Q: The target is a glycosyltransferase family A protein from Sulfuricurvum sp.

Target sequence: MTATALATVGIALYNHENYIKECIESIVNQTYDNLEIIVIDDGSKDQSYAVAKSVLEAQNRRPYQIITRPNRGMCNTLNEISDLSSGKYISFIGSDDFWHPEKIAKQVEYLEAHPEVALVHSNS

Starting binder: GLEVEVDISKLSPENRERAEKLVEELEKNWDSMSESERNKKYSQMAIILYVEGMPVKAMYFDEKKKKLVIDPGKGKEDASPNAQSNFLVRKFQ

A model of the two together, with the target as the first chain:
């Protein structure tokens, strides 16, 4: 029995070696407790994979998976992440972006209160 | 909330075809789908909308009309290019 459902945050990583650290850290630091991270490096040519792997290995708060393989495009990569995910909820973040700490918590709260709604975007 | 039909005809041809099939399957088969199957279709649609940069506030199925509703959220502020990364979608239950 859990009061919080698992949420998955997925990252399709491609050539963002200078941004991916802050991106992943913003996910690790979400106030929402039951969160897993899945990163697929979509064939980066820079140090993106190495940086992402190092950041994930340096933390122990979030279970995670990280994979690298030749480029297959963003749509295929996001679908692969979705297929690997175990979360009741899933969200995707751009590998060059970062989120405010309460984003996932507020969105889960909304979807739990509105079971007929499949997707919520930022509070309006 | 306000209900507004998103014009999927503006998607790239490949993704428009994918989206049309997802909508058709949901609308034709809703009553025979498990909740898990419904949510998988929602996730696939959400990914298309994300990749295409379409602004989406909410998505749900209107059971009375048997129609998928995609609310673009064109309130006061248009979504930035990063607005799509701000959604959360239900995969289960």
């Amino acid at each position: 029995m859990t009061a919080t459902a698992l949420a998955t945050v997925g990252i399709a990583l491609y050539n963002h070696e200078n941004y991916i650290k802050e991106c992943i850290e913003s996910i690790v630091n979400q106030t929402y407790d039951n969160l897993e991270i899945i990163v697929i490096d979509d064939g980066s040519k820079d140090q993106s994979y190495a940086v992402a792997k190092s950041v994930l290995e340096a933390q122990n708060r979030r279970p995670y998976q990280i994979i690298t393989r030749p480029n297959r495009g963003m749509c295929n990569t996001l679908n692969e992440i979705s297929d690997l995910s175990s979360g009741k909820y899933i969200s995707f973040i751009g590998s060059d972006d970062f989120w405010h700490p309460e984003k996932i918590a507020k969105q889960v709260e909304y979807l739990e209160a509105h079971p007929e709604v499949a997707l919520v975007h930022s509070n309006s | 909330g306000l209900e507004v039909e998103v014009d999927i005809s503006k998607l790239s041809p490949e993704n428009r075809e994918r989206a049309e099939k997802l909508v058709e399957e949901l609308e034709k088969n809703w009553d025979s789908m498990s909740e898990s199957e419904r949510n998988k279709k929602y996730s696939q649609m959400a990914i298309i909308l994300y990749v295409e940069g379409m602004p989406v506030k909410a998505m749900y199925f209107d059971e009375k009309k048997k129609k998928l509703v995609i609310d673009p959220g064109k309130g006061k502020e248009d979504a930035s290019p990063n607005a799509q990364s701000n959604f959360l979608v239900r995969k289960f239950q």

A: All structures and mutation effects here come from computational prediction, not measurement.

Q: Is the binder's R90Y, K91L variant predicted to bind better?

A: No, predicted comparable, so the start remains the template, the design to beat. R90 hydrogen-bonds to target Y89, L111, H114 and V117, and K91 to target S82 and S85. Their replacements only graze the target, so the contacts don't explain the tie.

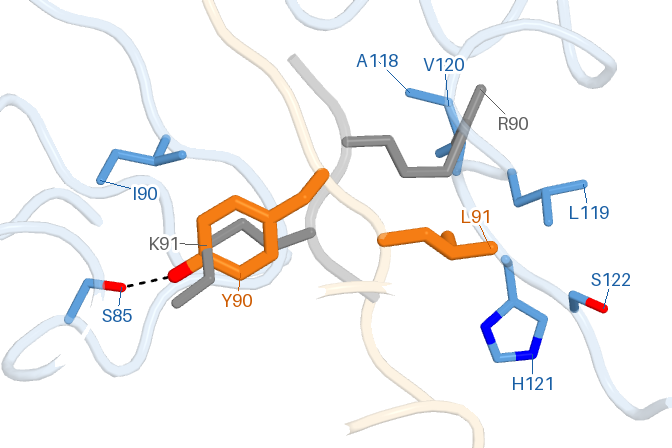
R90Y and K91L with target S85, I90 and A118 to S122; in close-ups, old side chains are gray, new ones orange and target residues blue. Each close-up shows one of several predicted models, with close polar atoms joined by dashes; the text counts only contacts that most of the models share.

Q: I47L with A58G: good idea or bad for binding?

A: Bad; predicted binding drops, and no reliable pose emerges. I47, on the second helix, rests against target L78, N79 and F92. Leucine may fit differently, or glycine may loosen the first strand.

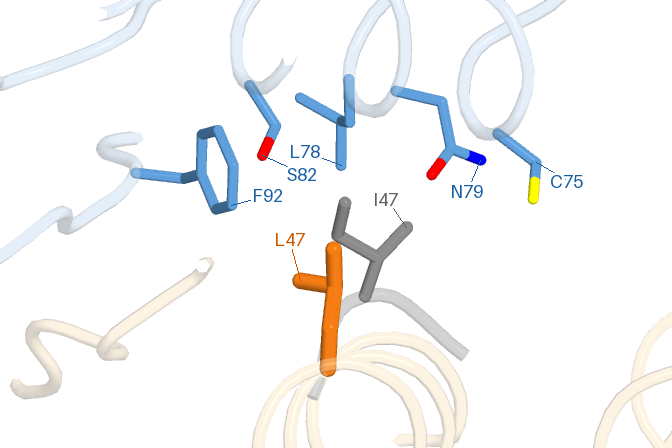
I47L laid onto the earlier pose, near target L78, N79 and F92.

Q: Does I47E with S85N outperform the template?

A: It is predicted to fall far short, with its placement uncertain. Glutamate would bring charge to a largely hydrophobic patch, and binder S85's hydrogen bond to target D97 is also at stake.

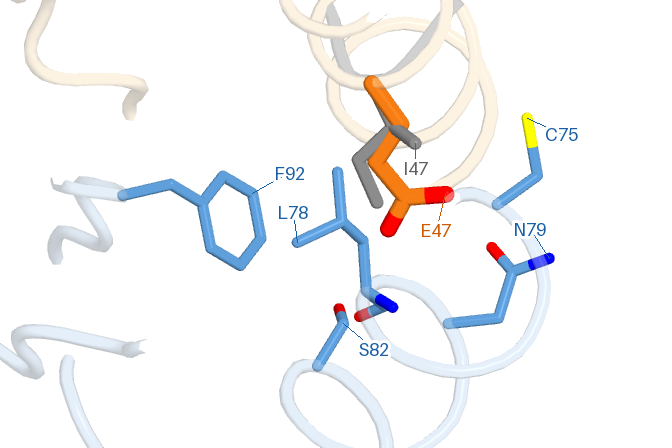
I47E with target L78, N79 and F92.

Q: Is Y50E, S85I, K91Y predicted to be better?

A: No, predicted worse. Y50 lies against target M74, L78 and F92 and bonds to G94's backbone, whereas glutamate makes no lasting contact. I85 and Y91 trade side-chain hydrogen bonds for packing, on target F92 and on S82 and I90 respectively. Any of these could contribute.

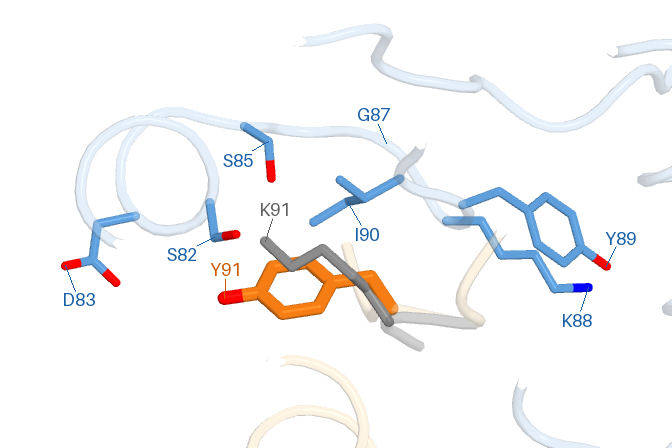
K91Y with target S82, K88 and I90.

Q: Are A58L and L88M a good idea?

A: Yes, predicted affinity rises, and this becomes the template. Alanine hardly reaches the target, but L58 meets target Y110 and V120. On the third strand, M88 swaps target I90 for I104 while keeping Y89, Q107, V108 and L111. Fuller hydrophobic packing plausibly helps, through either mutation or both.

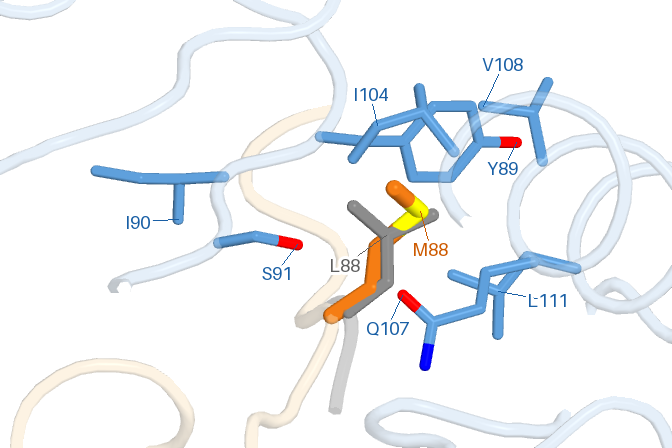
L88M among target Y89, I104, Q107, V108 and L111.

Q: Does R18K with Q84R beat the template?

A: Predicted performance is on par, so neither is kept at this step. K18 loses a glancing contact with target C75, and position 84 only brushes target D97 and H121, before and after.

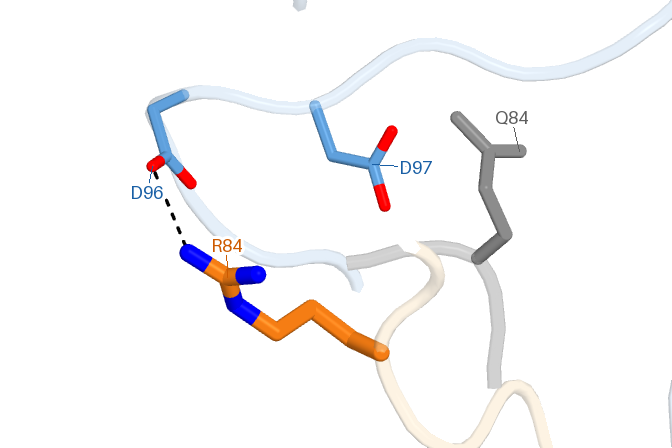
Q84R near target D96 and D97, with the old binder laid onto the new pose.

Q: Is Y42F, I47M, V56W predicted to bind better?

A: No, predicted far worse, without a trustworthy pose. Y42 contacts target A118, V56 contacts target L119, and I47 sits in the patch around target L78. All stay hydrophobic, so shape may be the problem, especially tryptophan's bulk.

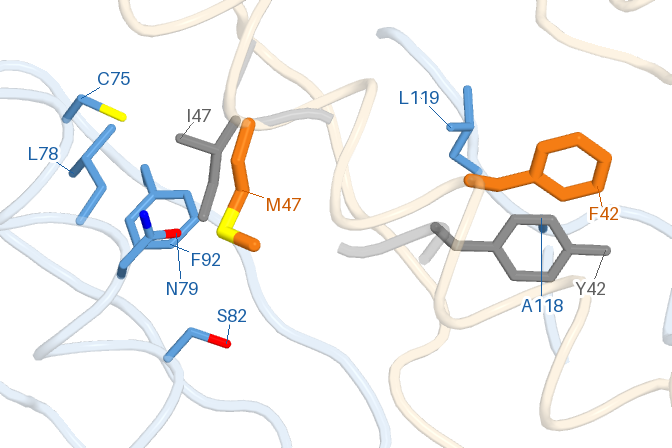
I47M and Y42F with target L78, F92, A118 and L119.

Q: Y60W with F61Y: good or bad?

A: Bad; modelled binding falls. Either ring at 60 only skims target E116 to A118, and 61 stays out of steady contact. The cost may be indirect, as binder Y50 loses target F92 and binder V89 loses target I90.

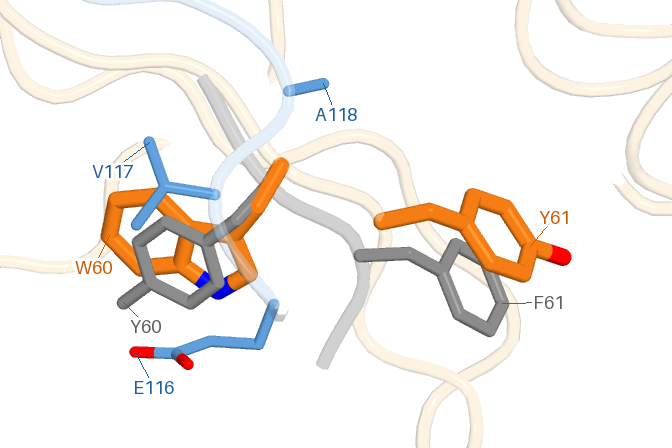
Y60W and F61Y beside target E116, V117 and A118.

Q: Does I47A with F87Y outperform the template?

A: It is predicted to underperform. Alanine keeps target L78 but loses C75, N79 and F92, while Y87 preserves phenylalanine's contacts with target S91, L119 and H121. Lost packing at 47 seems the likelier cause.

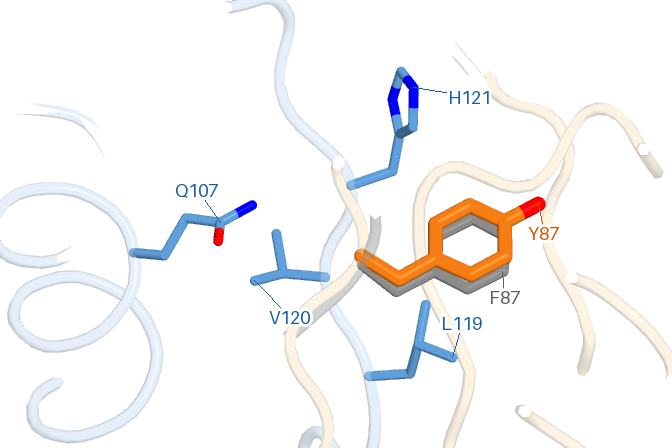
F87Y near target L119, V120 and H121.

Q: Is V51I with Q84L predicted to be better?

A: No, predicted worse. I51 still meets target M74 and C75, and 84 remains peripheral. However, binder I47 loses target C75 and binder Y50 loses its bond to target G94, suggesting that the helix is nudged.

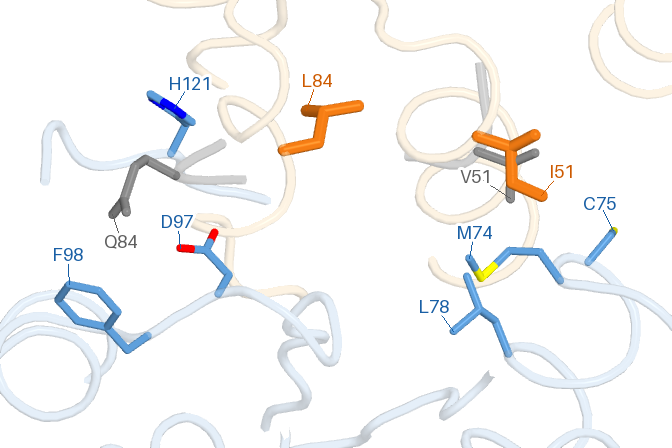
V51I and Q84L with target M74, C75, D97 and H121.

Q: Are R18I, V89T and K91R good for binding?

A: No, expected binding drops. I18 makes no steady contact. T89 gains a bond to target A118's backbone but loses packing on I90, and R91 shifts from target S82 toward G87. Binder F92 also loses its backbone bond to target K88, so strand pairing may suffer.

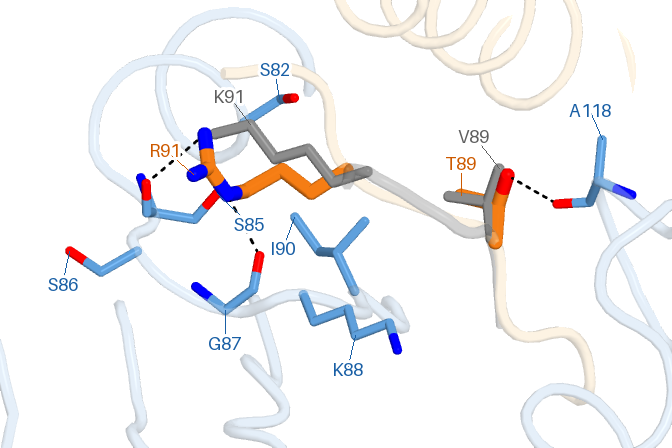
K91R and V89T with target S82, G87, I90 and A118.

Q: Does S43I with K57N outperform the template?

A: Yes, it is predicted to, and both carry forward. I43 still grazes target S82 and now also I90, N57 keeps the backbone bond to target H121, and binder K91 regains packing on target I90. These small changes don't clearly explain the gain.

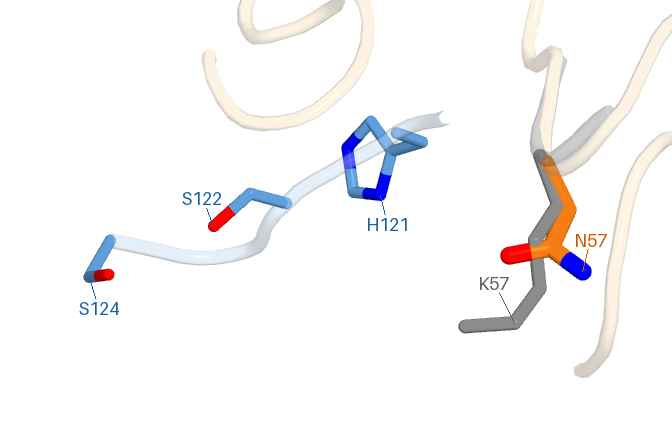
K57N beside target H121, S122 and S124.

Q: Is I43R, V51D, V56I predicted to bind better?

A: No, predicted far worse. R43 gains a hydrogen bond to target S82, and I56 keeps target L119. D51 puts a charge where valine met target M74 and C75, probably a costly burial, though this step doesn't isolate it.

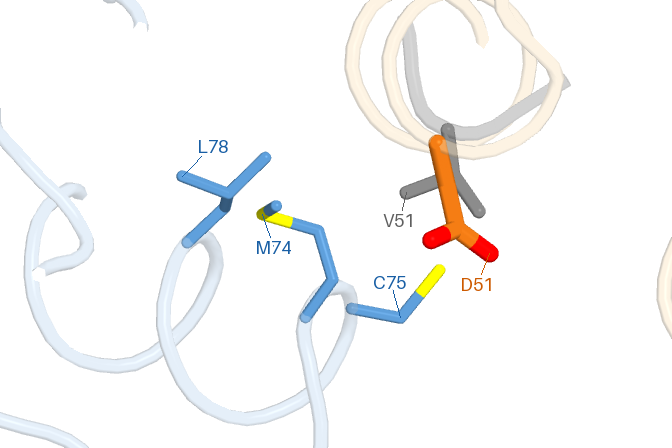
V51D against target M74, C75 and L78.

Q: I47V with F87I: good or bad?

A: Neither; predicted binding holds steady, and the template stays. Valine, branched like isoleucine, keeps target C75, L78, N79 and F92. I87 retains target L119 and adds H121, so an aromatic ring seems dispensable there.

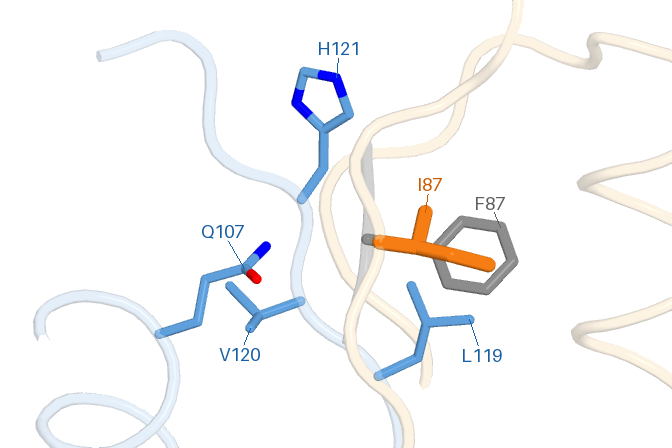
F87I near target L119, V120 and H121.

Q: Does G73I, Q84R, N86Q beat the template?

A: Yes, it is predicted to, and it becomes the template. Glycine made no steady contact, but I73, in a loop, reaches target H121. Q86 gives up bonds to target W99 and S122 and gains one to K103, while R84 stays marginal. Binder F87 also regains target H121, so added packing there may help.

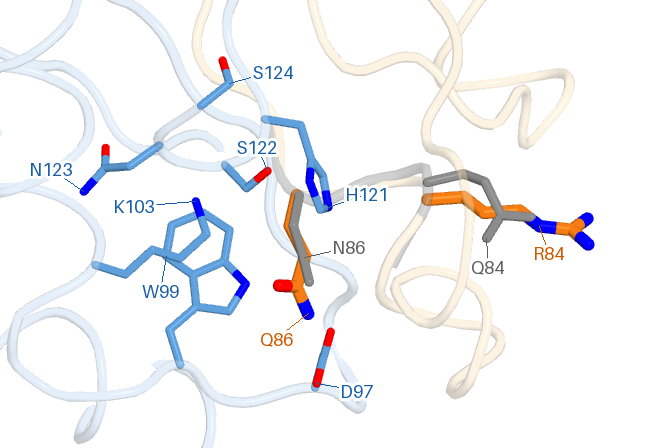
N86Q and Q84R with target D97, W99, K103, H121 and S122.

Q: Is Y50E, I73M, F92M predicted to be better?

A: No, predicted worse. E50 keeps target L78 and F92 but loses M74 and the bond to G94. M73 still meets target H121, while M92 keeps target K88 but loses G87. Both variants containing Y50E fare worse, hinting that tyrosine matters.

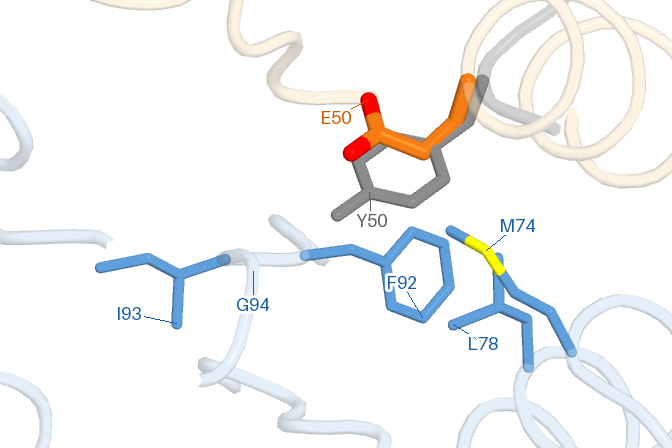
Y50E with target M74, L78, F92 and G94.

Q: Which design is best overall?

A: The one combining S43I, K57N, A58L, G73I, Q84R, N86Q and L88M. It is predicted to bind far better than the start, with a confidently modelled interface.

Final binder: GLEVEVDISKLSPENRERAEKLVEELEKNWDSMSESERNKKYIQMAIILYVEGMPVNLMYFDEKKKKLVIDPIKGKEDASPNARSQFMVRKFQ

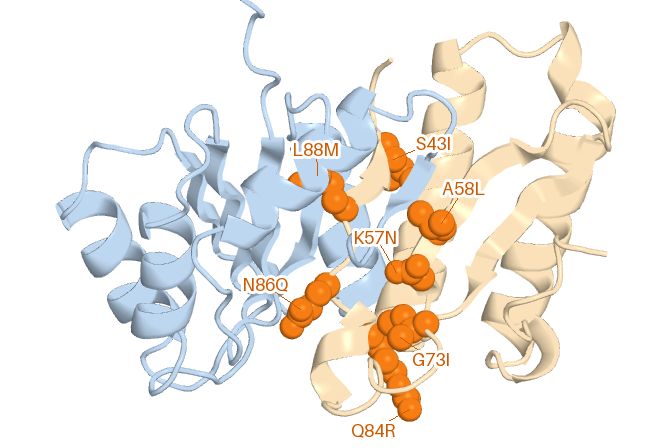
The final complex, target pale blue and binder pale orange, with side chains that differ from the start as orange spheres.

Q: What does this target want from a binder?

A: The predictions favor binder strands that pair backbone to backbone with the target: 57 and 59 with target A118, L119 and H121, and 88 to 92 with target K88, I90, A118 and V120. Hydrophobic side chains surround them: leucine at 58, methionine at 88, isoleucine at 73, and phenylalanine or isoleucine at 87.

Against target M74, C75, L78 and F92, they favor isoleucine or valine at binder 47, tyrosine at 50 and valine at 51. They disfavor acidic residues at all three, alanine at 47 and extra bulk at 51. Mutations always came in groups, so each single-position preference is an inference.